The target was a response regulatory domain-containing protein from Cohaesibacter.

Target sequence: MTTIEPNFLIVESWYVVALELQYHVERFFGGRCRIVSSNDLDAVLLGEGAFACIICDTGPVQDLPDDFLRAIQVSKIPLVFTTSCDTFLMGVPGFETVPVLGKPYQVHDLVKAITMVMRASSVPPDSSAQQ

Starting nanobody, numbered sequentially like the target: QVQLQESGGGLVQAGGSLRLSCAASRSISSFLLMNWYRQPPGMQRELVATITNGGLTIYADSVKGRFTISRDRARNTVYLQMNSLKPEDTGVYYCNALTAATILSPAQSYWGQGTQVTVSS

In silico complex, binder last:
Amino acid sequence: MTTIEPNFLIVESWYVVALELQYHVERFFGGRCRIVSSNDLDAVLLGEGAFACIICDTGPVQDLPDDFLRAIQVSKIPLVFTTSCDTFLMGVPGFETVPVLGKPYQVHDLVKAITMVMRASSVPPDSSAQQ
Amino acid sequence: QVQLQESGGGLVQAGGSLRLSCAASRSISSFLLMNWYRQPPGMQRELVATITNGGLTIYADSVKGRFTISRDRARNTVYLQMNSLKPEDTGVYYCNALTAATILSPAQSYWGQGTQVTVSS
């Protein structure tokens, strides 16, 4: 009955971490996840699916391809970073409004961050004060 | 396209209770999350409660312990039970949903028209 397409993009090179993340995201939000290692990133990925949110590991020194980062910025797909790097906990350069979760993070904090960024993409009806 | 219709608003005395309903024109099992927002008179709209597809609930601090968000998948309806109402709870309450992507449509956000809640002192 339900036709499923990838709803979430997970960029994470540590496979066990990616699977745990997939389990939690699918459990709490439904839909499906597509997992990609940071080594296999290509900006074309963003055109292959309709993603409600991207959960992206920063890597140790921001190893993400520049064309992918630019494509994310243009797409305006809701985004959450995860990181094991202390310098990114204060924010990822060029993505200062994007929440960053330091590893190890609690599942509740992950779900809250994803919910927050997805809600922020909504256009409120009160912005049209006229009928 | 998804239509959301709120109902159950009205006038109630402080300390009273109301139950808001939000009926969806599509199965709510396809939603990633559903929210209730409110807009008090002369103020910005604010989040009240969220329920995720998996049933996790999140509440604004101002309503914790007094409001409960729930759903009935068979009726495609999300509820907001509001107890111990205060005059500060007065406002227009809006239902909001984010759909999951399908082959036929991307993830999208939908809003209801709102229902007025007025709590008299």

All structures and binding effects described here were computed rather than measured, and may be mistaken.

The first mutant, L33->N + N35->Y + L56->Q, was far inferior by the score and could not be placed reliably on the target. In the parent sequence, L33 had rested against target F29, T115 and M118, N35 against R119, and L56 against F28 and V111. Exchanging two leucines for polar amides probably ill suited these largely nonpolar surfaces, although the tyrosine may also have contributed.

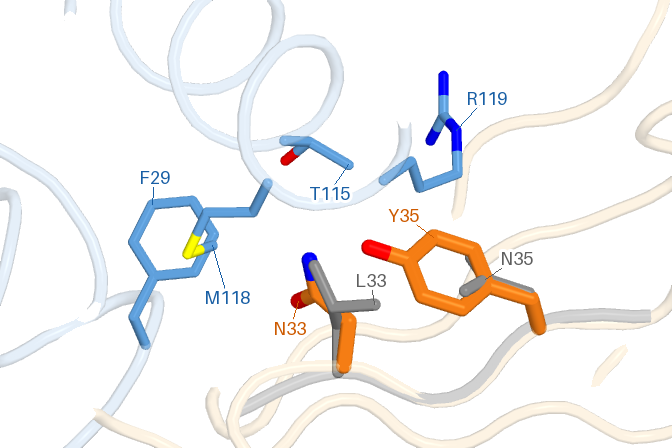
L33->N + N35->Y overlaid on the earlier pose near target F29, T115, M118 and R119, with old side chains gray, new ones orange and target residues blue. Throughout, dashed lines are the polar contacts of just the one model drawn; the text follows the consensus of the predictions, so the two can differ.

With A107->V in CDR3, predicted binding was improved. Alanine had reached only target A52, whereas valine also met M118 and S122 and formed a backbone hydrogen bond with V123 as the nanobody repositioned. Its two extra methyl groups plausibly filled a small hydrophobic recess. This mutant became the parent sequence.

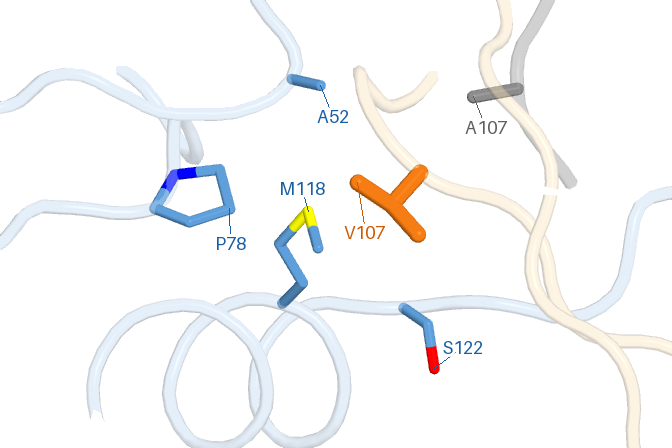
A107->V beside target A52, P78, M118 and S122, with the old binder overlaid on the new pose.

The CDR2 replacement I58->A made the modelled interaction weaker. Isoleucine had lain against target K112, presumably along the hydrocarbon part of the lysine, and alanine appeared too short to maintain any contact.

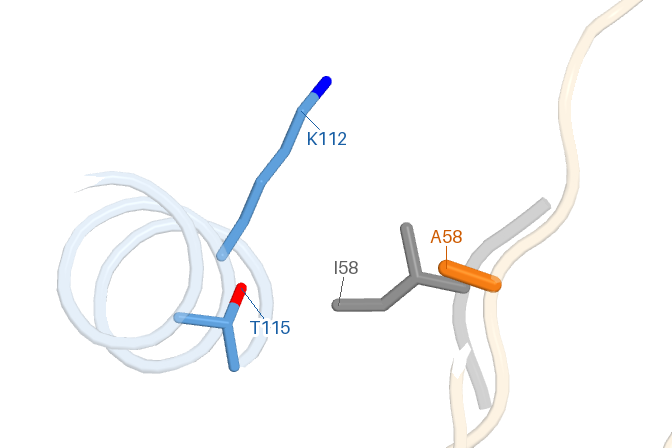
I58->A near target K112 and T115.

Predicted binding was reduced for S30->V + N53->D + L98->I. As the binding geometry changed, position 30 lost target T3, position 53 kept F29 but lost its backbone hydrogen bond to F28, and position 98 kept M118 and S122 but lost R119. Any of these losses could have mattered.

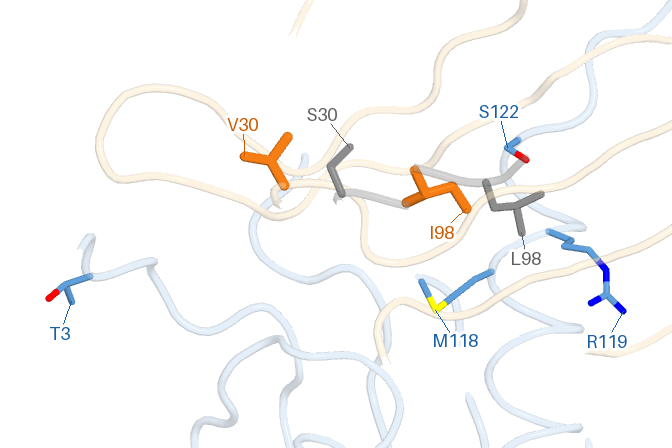
L98->I + S30->V near target T3, M118, R119 and S122.

The mutant R26->S + I58->L + S109->V was inferior by the score. L58 retained target K112 and added T115, but the shortened residue 26 no longer reached M1. V109 only grazed target S122 and lacked the backbone hydrogen bond that serine had made with V123. The nanobody also moved, so the cause remained uncertain.

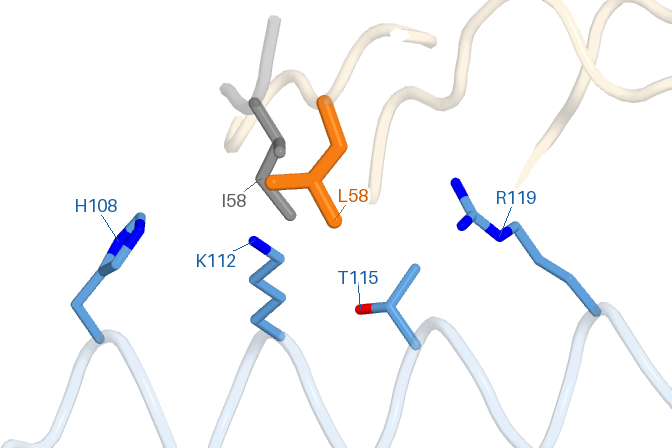
I58->L among target H108, K112, T115 and R119.

For L104->R + P106->N + Q108->I, the modelled interaction became stronger. Previously out of contact, position 104 now brushed target A50, while position 106 left I77 and P78 for V123. I108 settled against target P125, a nonpolar ring that glutamine had only skimmed. The unaltered binder S105 gained hydrogen bonds to the backbone of target G49 and F51, suggesting a better-seated loop. All three replacements were carried forward.

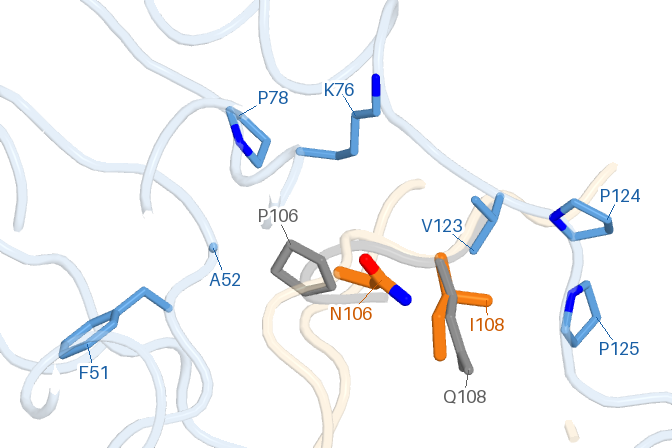
P106->N + Q108->I near target F51, A52, P78, V123 and P125.

I108->K was predicted to be damaging. Lysine touched target V123 instead of P125, and the flexible, charged chain was probably a poorer partner for the proline ring than isoleucine.

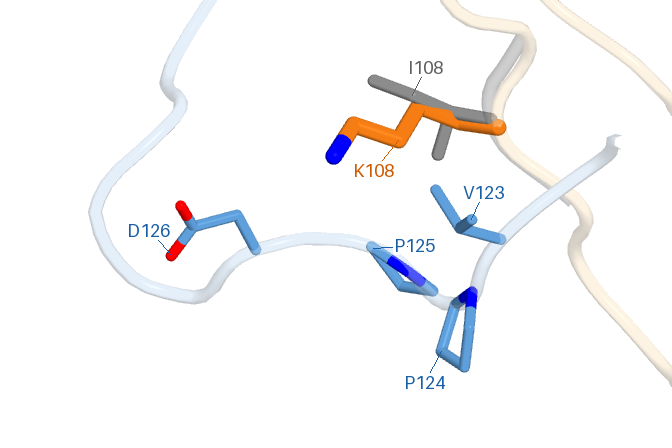
I108->K beside target V123, P124, P125 and D126.

N53->K left predicted binding essentially unchanged. Lysine preserved the backbone hydrogen bond to target F28 and the contact with F29, and added a salt bridge to E5, while binder L32 lost target F8. Exposed ion pairs often contribute little, which may explain the result. The parent sequence was retained.

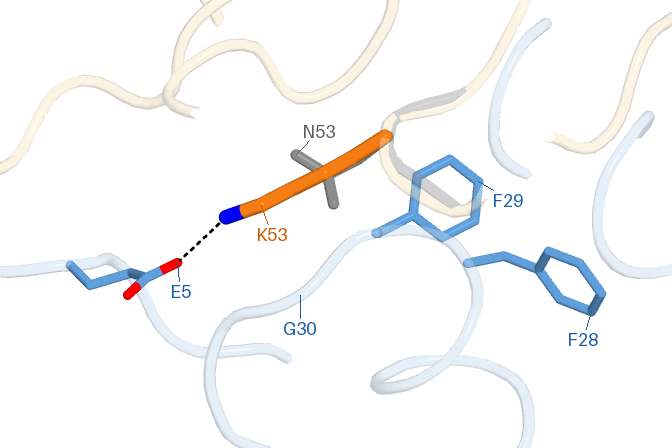
N53->K near target E5, F28, F29 and G30.

Predicted binding was stronger for N53->K + A101->G + S105->R, which became the parent sequence. K53 kept the contacts of asparagine, this time without the salt bridge, and G101, like alanine, touched the target only lightly. Position 105 exchanged its hydrogen bonds to target G49 and F51 for contact with V123 and a hydrogen bond to the P124 backbone. Binder I103 now covered target G49 and A50, and binder N35 hydrogen-bonded to R119. Since N53->K alone had been neutral, the benefit probably arose in CDR3, though its two replacements were not separated.

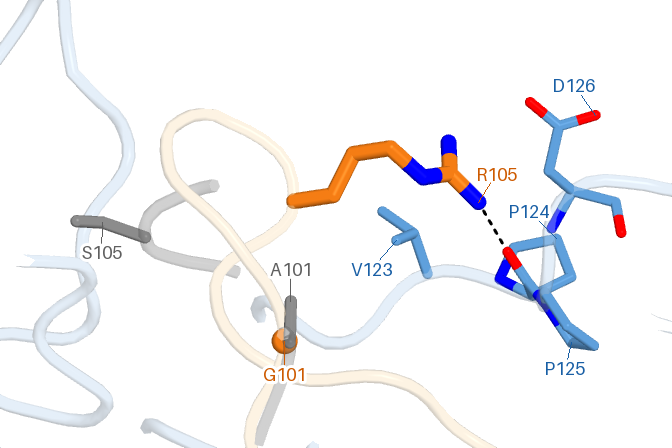
S105->R + A101->G with target V123, P124, P125 and D126, the old binder overlaid on the new pose.

G101->D weakened the modelled interaction. Glycine had brushed target I4 and A50, and aspartate brushed only A50. Binder I103 lost target G49 and A50, and the bond from binder N35 to R119 disappeared. The loop may have needed the flexibility or small size of glycine to adopt its arrangement.

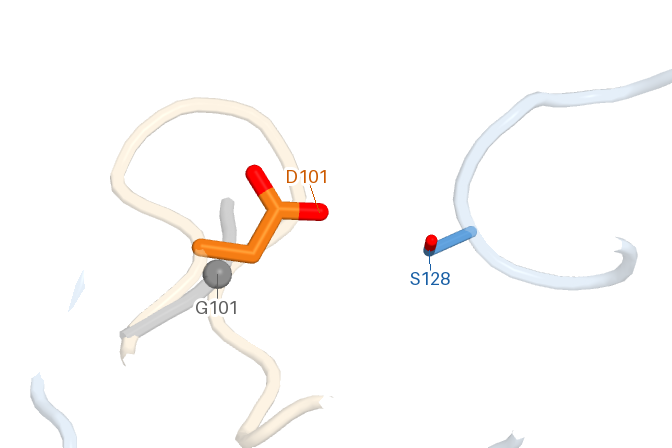
G101->D near target S128.

G54->M + T102->L + V107->L was predicted to be severely damaging. M54 kept its backbone bond to target F28 and spread across R27 to G30, and L102 reached I4 where threonine had only skimmed A50. However, L107 lost target A52, and binder K53 lost its backbone bond to F28. The added bulk may have disturbed the fit at either site.

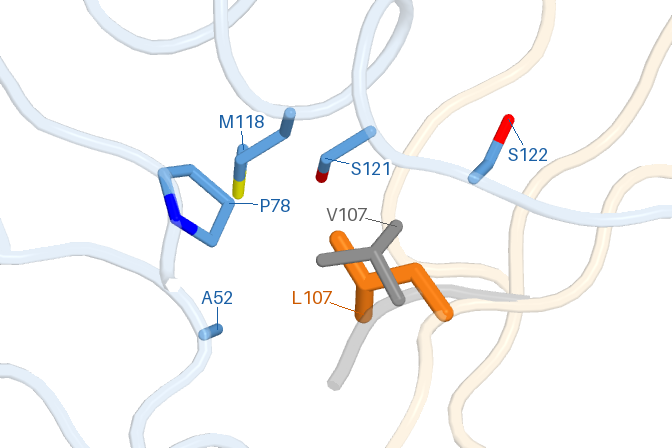
V107->L among target A52, P78, M118, S121 and S122.

With S109->F, predicted binding was weaker. Phenylalanine kept the backbone bond to target V123 and added contacts along S122 to P124, but binder N35 and L47 both lost target R119. Accommodating the ring may have come at the expense of that neighboring site.

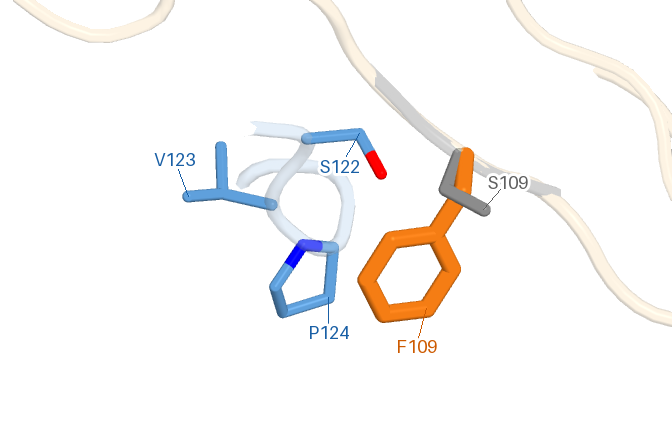
S109->F beside target S122, V123 and P124.

The mutant S30->P + L98->G + I103->R was greatly inferior by the score and yielded no dependable complex. In the parent sequence, S30 had met target T3, L98 had met M118 and R119, and I103 had covered G49 and A50. Removing two hydrophobic side chains and constraining CDR1 with proline were all plausible causes.

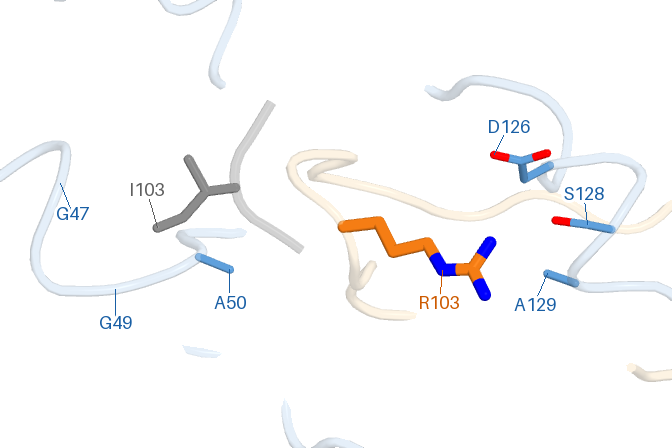
I103->R overlaid on the earlier pose near target G47, G49, A50, D126 and A129.

S109->T was predicted to be tolerated, without a clear gain. Threonine kept the backbone bond to target V123 and added contacts with S122 and V123, apparently being similar enough to serine to leave its surroundings undisturbed. It was not carried forward.

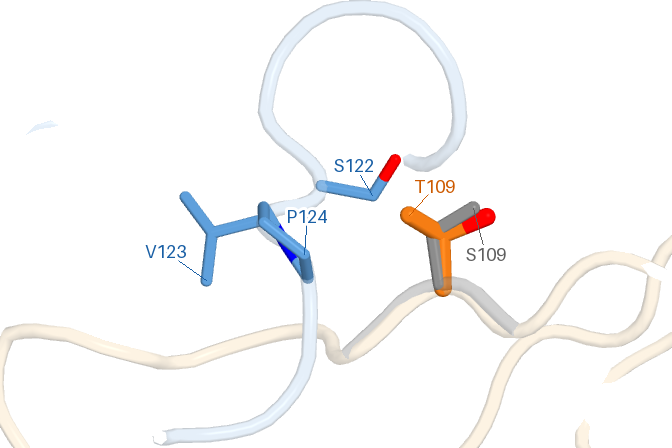
S109->T beside target S122, V123 and P124.

Predicted binding was sharply reduced by L32->Y + N106->G + V107->A. Y32 gave up target P6 but kept M118, hydrogen-bonded to N7 and reached F8, F29 and A52. G106 lost the hydrogen bond that asparagine had by then formed with the target F51 backbone, and A107 lost the contacts of valine with A52, M118 and S122. The earlier benefit of A107->V suggested that its reversal explained part of the decline.

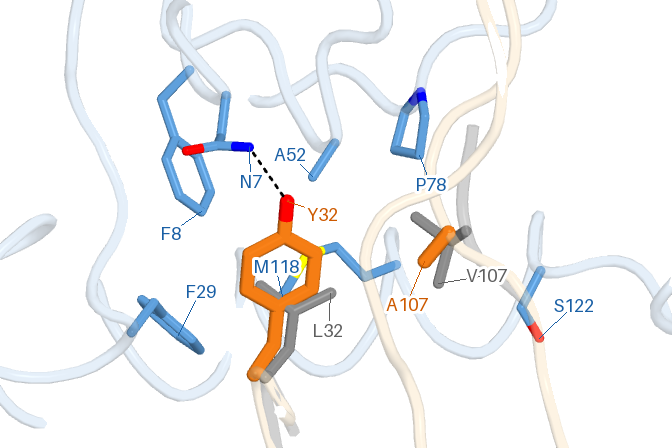
L32->Y + V107->A among target N7, F8, F29, A52, M118 and S122.

The modelled interaction became weaker with I58->D + T102->N + I108->E. D58 kept target K112 and formed a salt bridge with it, N102 still skimmed A50, and E108 remained against P125, while binder I103 lost target A50. The contacts did not clearly explain the result, although replacing two isoleucines with carboxylates may have carried a desolvation cost.

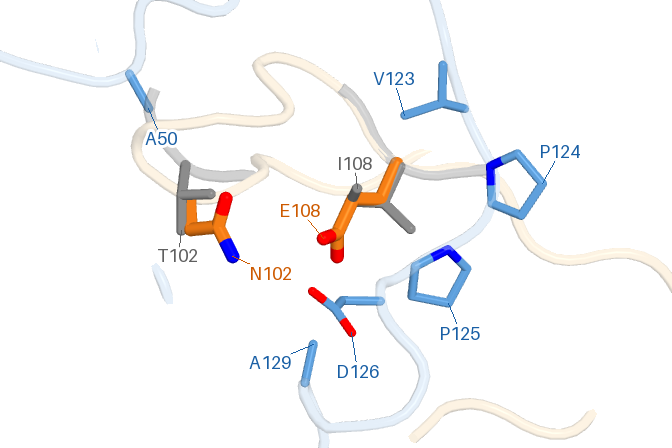
I108->E + T102->N near target A50, V123, P125 and D126.

The best design overall carried N53->K + A101->G + L104->R + S105->R + P106->N + A107->V + Q108->I. Its predicted binding was far stronger than that of the starting nanobody, and its interface was modelled with confidence.

Final sequence: QVQLQESGGGLVQAGGSLRLSCAASRSISSFLLMNWYRQPPGMQRELVATITKGGLTIYADSVKGRFTISRDRARNTVYLQMNSLKPEDTGVYYCNALTAGTIRRNVISYWGQGTQVTVSS

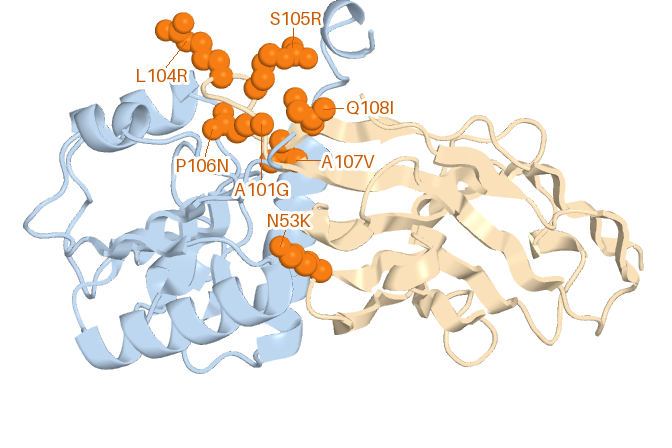
The whole final complex, with the target pale blue, the binder pale orange and side chains that differ from the start shown as orange spheres.

Taken together, the predictions favored hydrophobic side chains of moderate size, supported by hydrogen bonds to the target backbone. Single replacements gave the clearest evidence: valine over alanine at binder position 107, against target A52, M118 and S122; isoleucine over alanine at 58, against K112; and isoleucine over lysine at 108, against P125. They also favored glycine over aspartate at 101, and serine or threonine over phenylalanine at 109, whose backbone bonded to target V123.

The rest of the modelled interface rested on less direct evidence. Binder L32, L33, L56 and L98 covered the target surface that included P6, F28, V111, T115 and M118. The polar binder residues N35 and T50 hydrogen-bonded to target R119, and positions 52 to 54 bonded to the F28 backbone. In CDR3, I103 covered target G49 and A50, while R105 and N106 bonded to the backbone of P124 and F51, respectively.

The predictions argued against shrinking the hydrophobic anchors or making them polar, and against adding bulk that disturbed the contacts with target F28 or R119. Neither mutant with a new salt bridge, to target E5 or K112, improved predicted binding, and extra contacts at one position were no advantage when established ones were lost elsewhere.